# Minibinder variants against Treponema pallidum TP_0599

The starting design was a 66-residue minibinder that rested two helices and a short strand against the uncharacterized protein TP_0599 of Treponema pallidum. Binding was never measured; all structures and outcomes here were computed predictions.

Target sequence (possibly one domain of the protein): MMQLRCACERVFDIEHETVISLDEHPEFVARIQQGDFLSYQCPACGARIRAEIKTEFVWHAKNVHLLLVPERERLRCLAFCAGMHMSDGDSADFCEPFVLREHQTPVIGYAELADRVAILAWDLNPEIVEAVKFFVLEGAPHLGDKRVSCFFERCVGDTGSRVMELHVYGIREQQTAIMPVPMNVYERVERERGKQAELFEALYVGAYLSYKNVFTDA

Starting binder sequence: MEKIYLTEEEVEEIIEILEELLEELEEDGDDDSPKIDFVKFQLEFLYAGGGGNDDNPPFYWVYKKF

In silico complex, binder last:
Amino acid sequence: MMQLRCACERVFDIEHETVISLDEHPEFVARIQQGDFLSYQCPACGARIRAEIKTEFVWHAKNVHLLLVPERERLRCLAFCAGMHMSDGDSADFCEPFVLREHQTPVIGYAELADRVAILAWDLNPEIVEAVKFFVLEGAPHLGDKRVSCFFERCVGDTGSRVMELHVYGIREQQTAIMPVPMNVYERVERERGKQAELFEALYVGAYLSYKNVFTDA
Amino acid sequence: MEKIYLTEEEVEEIIEILEELLEELEEDGDDDSPKIDFVKFQLEFLYAGGGGNDDNPPFYWVYKKF
């Protein structure tokens, strides 16, 4: 049982499982992608409230245990994955230490959860997709600086002409670039993984996988 | 949700950037990487009139997000 506070000041209880099976609840996969997950209705005024709640998603069909890490804990998660010590004084608002178990794969924030779930739902390899995002952004300098966020949305088109549809946020205020990427780029990255060993290592900070790690300073 | 297509001027600017990048990649011997495949794909799309419209949607369409 958790409590939420609405903007109308009503406090209400929600039922939220800290561990959710995507095998037993396949309908949640679509809801996560549609932004219709972690969304609650205030019983007083009817307003919808989105809350990021630390949640493990077990998905045996994809051989993964995703840990949704709330965005407010991003720095704690990254420091843990990097093997760094966090000062107790700097964590005064967190009564409990951040813990990531060995079997858990972290995703930080809802957008990363939706991205990873979409990748897995299309039977794509998250490592390869993150590498593709790197090559796509390197091959599109006109999109600007590396503050942009690149997410996988879906595959579109017929078998022989299929593209990965990537959405790039942060180019300009309130604008999104939609970038089709031919599947042969994904297939080449997958085939040539051995030539790209340094890139694939750079995608990780500990258990945390993201193309953004390549652009973070060494 | 509003779709915004690339202007002819924007397409020309992007083509110039990508052509310069392609030349650099070929000179440096980086033409043996997946990046060059994507650069070439973008250029082929833009040369074919990929500024876009509703009947032939663009490679790069940008729309307002609410």

Residues numbered up to 66 below belong to the binder, and those above 100 to the target. In helix 1, I14, I17, L18 and L21 covered the target's G139, P141 and H142. Helix 2 set P34 against F135, R188 and V189, and F38 against V136, G139, M179 and V181, with salt bridges from K35 to E138 and from D37 to R188. In the strand, W61 made a backbone hydrogen bond with I178.

Each mutant was compared with the parent sequence, meaning the best design up to that point.

## The strand and its flanking loops

The F59Q and V62T mutant was predicted to bind worse than the parent sequence. Loop residue F59 had only grazed I178, and glutamine found no lasting partner. V62 had brushed Q175, T176 and A177, whereas threonine lay against I178 and paired with its backbone. These contacts did not explain the decline, and neither replacement was kept.

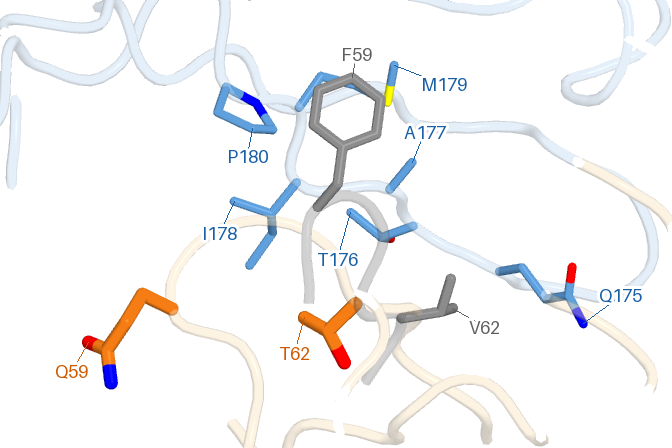
F59Q and V62T beside target residues Q175 to P180, with old side chains gray, new ones orange and the target's residues blue. In every panel, a dashed line is a polar contact in that particular model; some don't hold up in repeat predictions, and the text doesn't count them.

With Y63P and K64P in place, the binder was expected to bind far worse. Y63 in the strand and K64 in the following loop had made only light contact around Q174, and the mutant could not be placed reliably on the target. Proline restricts the backbone and lacks an amide hydrogen, so the pair may have distorted the end of the strand. Both were dropped.

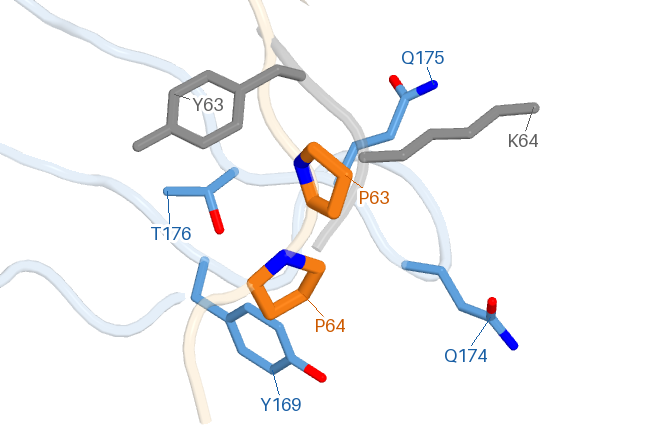
Y63P and K64P near target Y169, Q174, Q175 and T176, with the old binder laid onto the new pose.

The S33T and K64P mutant bound about as tightly as the parent sequence in the prediction. In the loop before helix 2, threonine preserved serine's backbone hydrogen bond to R188. P64 settled against Q174 and Q175, where lysine had only skimmed Q174. Proline therefore seemed tolerable at 64 here, suggesting that the preceding loss involved Y63P or the two prolines together. The parent sequence stayed unchanged.

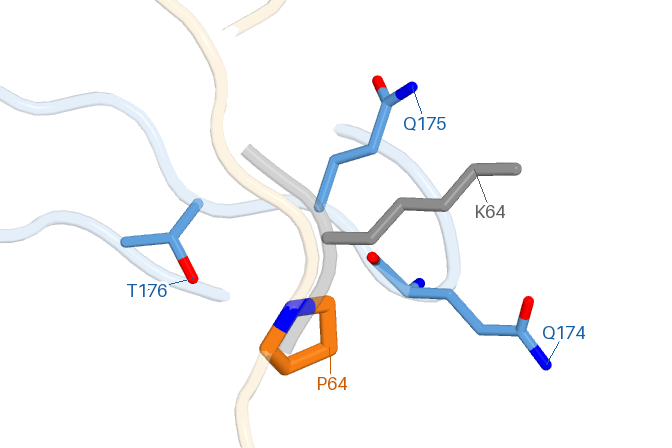
K64P near target Q174, Q175 and T176, with the old binder superimposed on the new pose.

For W61V with K65H, predicted binding deteriorated sharply. W61 had tied the strand to the backbone of I178, while loop residue K65 had scarcely reached Q174. No dependable bound arrangement emerged for the mutant, which was discarded. Losing the large aromatic ring may have unsettled the strand, although the two replacements were not separated.

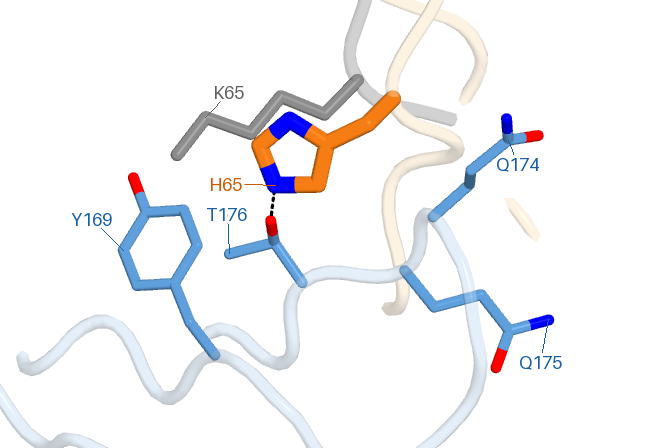
K65H with target Y169, Q174, Q175 and T176.

## Helix 2 and the loops

K35S came out equivalent to the parent sequence in predicted binding. This helix 2 lysine had lain against E138 and G139 and formed a salt bridge with E138. Serine instead hydrogen-bonded to E138 and to the backbone of F135, so short polar contacts plausibly made up for the lost charge pair. It was not carried forward.

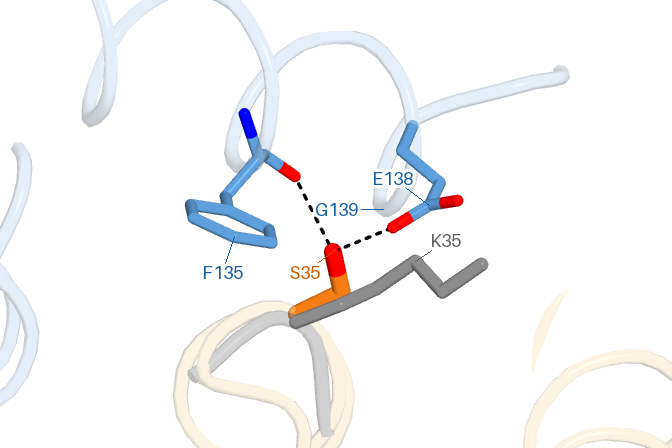
K35S with target F135, E138 and G139.

With S33T and F59M, the binder was modelled as binding slightly better. T33 again held the backbone hydrogen bond to R188, and M59 rested on P180 where phenylalanine had only grazed I178. A flexible nonpolar side chain may have fitted this surface more easily, though neither replacement was tested alone. Both entered the parent sequence.

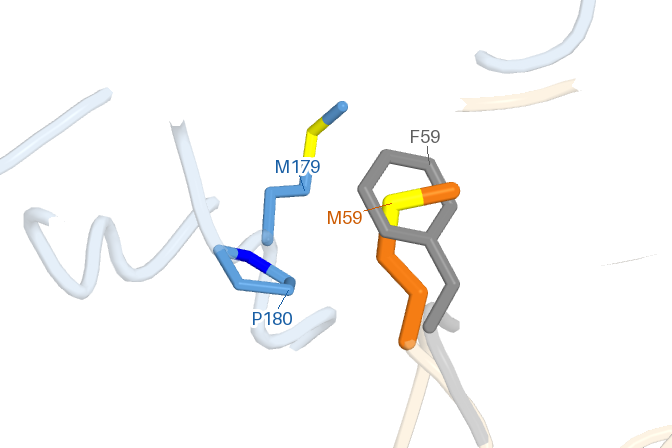
F59M with target M179 and P180.

## The end of the strand

The Y63K mutant was computed to bind about as tightly as the updated parent sequence. Y63 had by then paired with the backbone of T176 and leaned on I178, whereas lysine only brushed Q174, Q175 and T176. New contacts from D55 to S161 and from P57 to V163 may have offset this and losses elsewhere. The tyrosine ring appeared dispensable, but Y63 stayed.

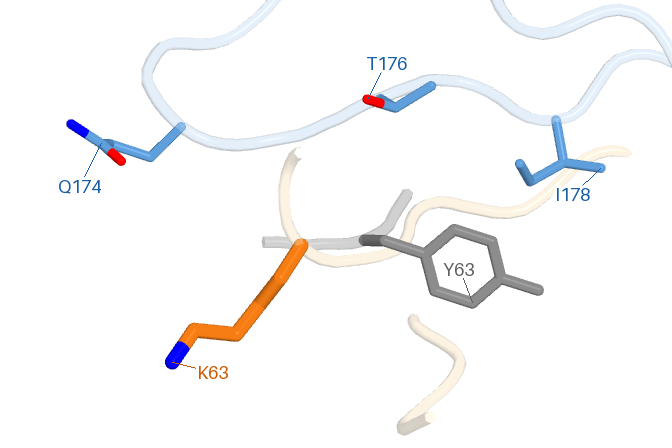
Y63K with target Q174, T176 and I178.

Against the same parent sequence, Y63P with K64P gave worse predicted binding. P63 gave up the T176 hydrogen bond and the I178 contact, while P64 sat more closely on Q174 than lysine had. Y63K had lost those same contacts without evident cost, so backbone restriction was the likelier cause. The prolines were not kept.

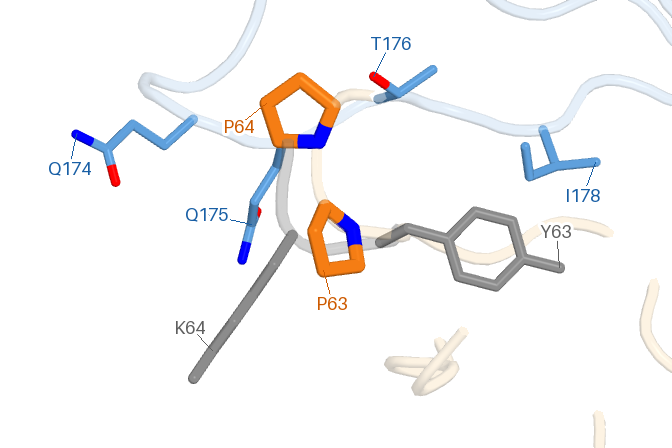
Y63P and K64P with target Q174, Q175, T176 and I178.

## The two helices

With I17L and F45R in place, the binder was predicted to bind far better. In helix 1, isoleucine had touched both P141 and H142, and leucine kept only H142. In helix 2, F45 had lacked a steady partner, and arginine just reached V163 and P180. These local changes did not account for so large a gain.

Elsewhere, L18 picked up P141, M59 moved from P180 to L143, and Y60 formed the backbone hydrogen bond with I178 that W61 had made in the starting design. The strand may thus have found a better alignment along the target, though neither replacement could be credited individually. Both were carried forward.

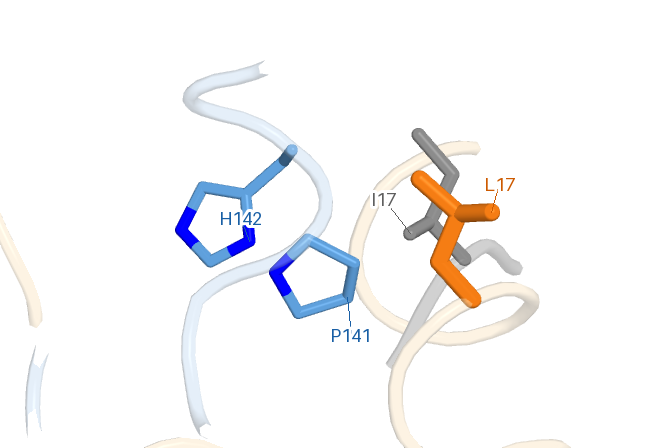
I17L with target P141 and H142.

## Along the strand, from loop to loop

In this background, the Y63P and K64P mutant was expected to bind far less tightly than the parent sequence. Y63 had rested on Q175, and K64 had lain against Y169, Q174 and Q175 while hydrogen-bonding to the backbones of E173 and Q174. P63 made only glancing contacts, and P64 retained just the packing against Q174. Helix 1 also lost contacts with P141 and H142, suggesting that the disturbance spread beyond the strand. The mutant was set aside.

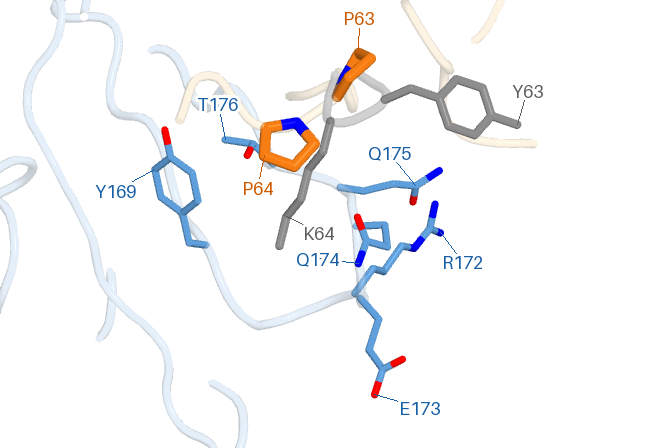
Y63P and K64P with target Y169 and R172 to T176.

For P58A, computed binding improved slightly. This proline, in the loop before the strand, had skimmed M179 and P180, and alanine skimmed only P180. Neighbouring M59 gained a contact with M179, perhaps because a less rigid loop let it settle closer. A58 joined the parent sequence.

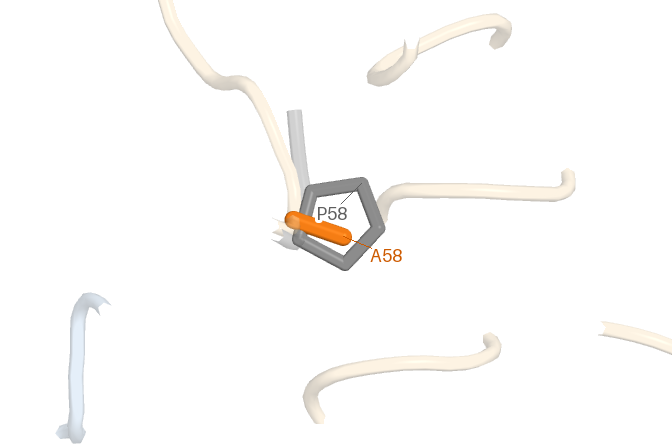
P58A, with no target residue close enough to be drawn.

Added to the parent sequence carrying A58, Y63P and K64P gave far worse predicted binding. Position 63 again lost Q175, position 64 lost its hydrogen bonds to E173 and Q174, and helix 1 lost contacts with P141 and H142. Proline has neither a backbone nor a side-chain hydrogen-bond donor, which probably made it a poor substitute for a lysine so engaged. Y63 and K64 remained.

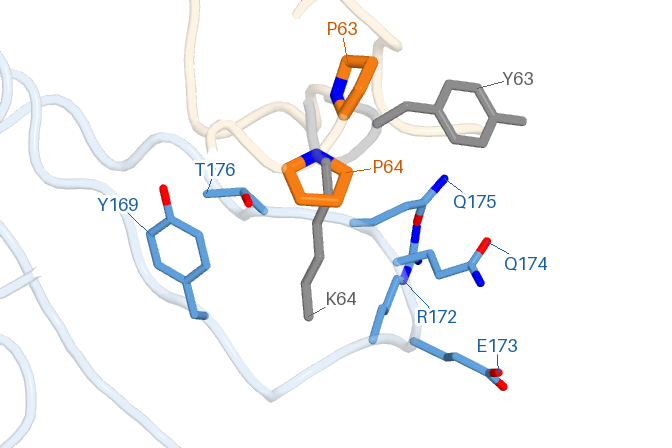
Y63P and K64P beside target Y169 and the stretch from R172 to T176.

The W61F mutant was modelled as binding about as tightly as the parent sequence. Tryptophan had spread across I171, R172, Q175, T176 and A177, and phenylalanine covered all of these except T176. A smaller aromatic ring therefore seemed sufficient for this patch. W61 was retained.

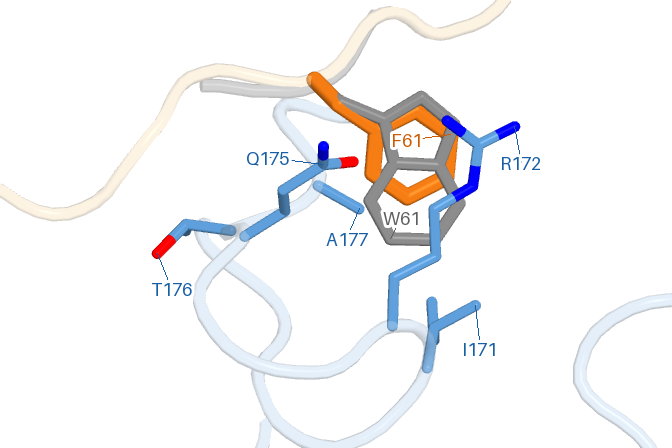
W61F with target I171, R172, Q175, T176 and A177.

For M59E with Y60F, expected binding deteriorated severely. M59 had sat against L143 and M179, and Y60 had both packed against I178 and paired with its backbone. The mutant yielded no trustworthy complex and was dropped. A charge between two nonpolar side chains would plausibly be costly, but loss of the tyrosine hydroxyl could also have contributed.

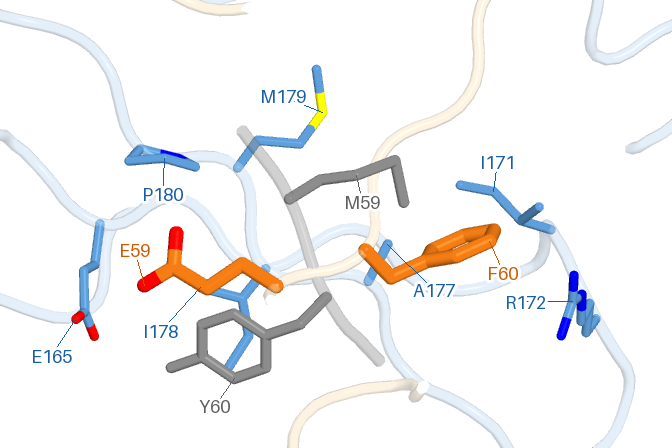
M59E and Y60F with target E165, I171, R172 and A177 to P180.

Y60I came out far worse than the parent sequence in predicted binding. Isoleucine lost tyrosine's hold on I178 and only grazed that residue, H142, A177 and P180. The I178 backbone hydrogen bond reverted to W61, which left I171, and M59 lost both L143 and M179. Isoleucine usually suits strands, so the result suggested that this side chain's shape helped set the strand's alignment. Y60 stayed.

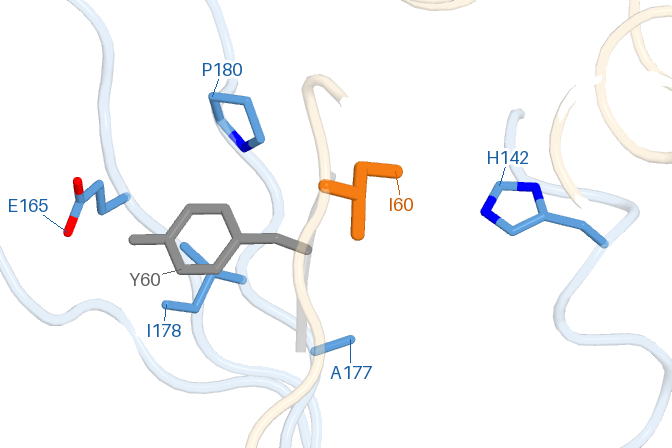
Y60I with target H142, E165, A177, I178 and P180.

## The whole interface

The best design carried I17L, S33T, F45R, P58A and F59M, and was predicted to bind far better than the starting design, with a confidently modelled interface.

Final binder sequence: MEKIYLTEEEVEEIIELLEELLEELEEDGDDDTPKIDFVKFQLERLYAGGGGNDDNPAMYWVYKKF

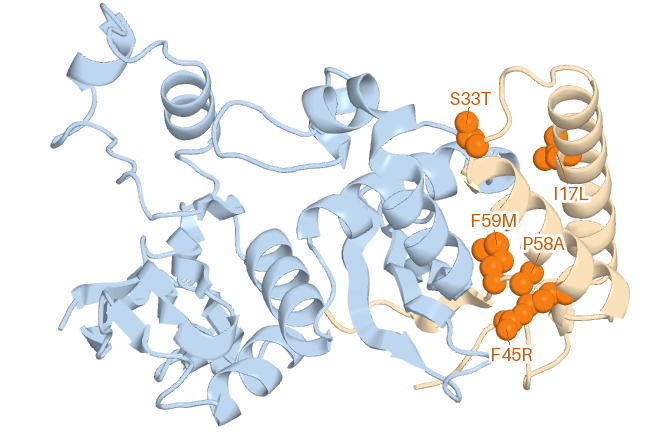
The final complex, with the target pale blue, the binder pale orange and side chains that differ from the start as orange spheres.

The predictions favored a binder whose backbone paired with target I178, T176 and Q174 through positions 60, 62 and 64. Along that stretch they favored a nonpolar methionine at 59 against L143 and M179, tyrosine at 60, an aromatic ring at 61 over I171 and A177, and lysine at 64 reaching Y169 and E173. Alanine was slightly preferred to proline at 58, while L17 with R45, like T33 with M59, was supported only as a pair.

The helices supplied nonpolar side chains at 14, 17, 18 and 21 around G139, P141 and H142, together with P34 on F135, F38 on V136 and M179, and F41 on P182. Acidic D32 and D37 paired with R188. Of these positions only 17 was varied, so their roles rested on modelled contacts. Serine at 35 and lysine at 63 were tolerated in earlier backgrounds.

The predictions disfavored the proline pair at 63 and 64 in every background tried, as well as isoleucine at 60. Glutamine or glutamate at 59 and valine at 61 also appeared only in mutants with weaker predicted binding, though each came with a second replacement.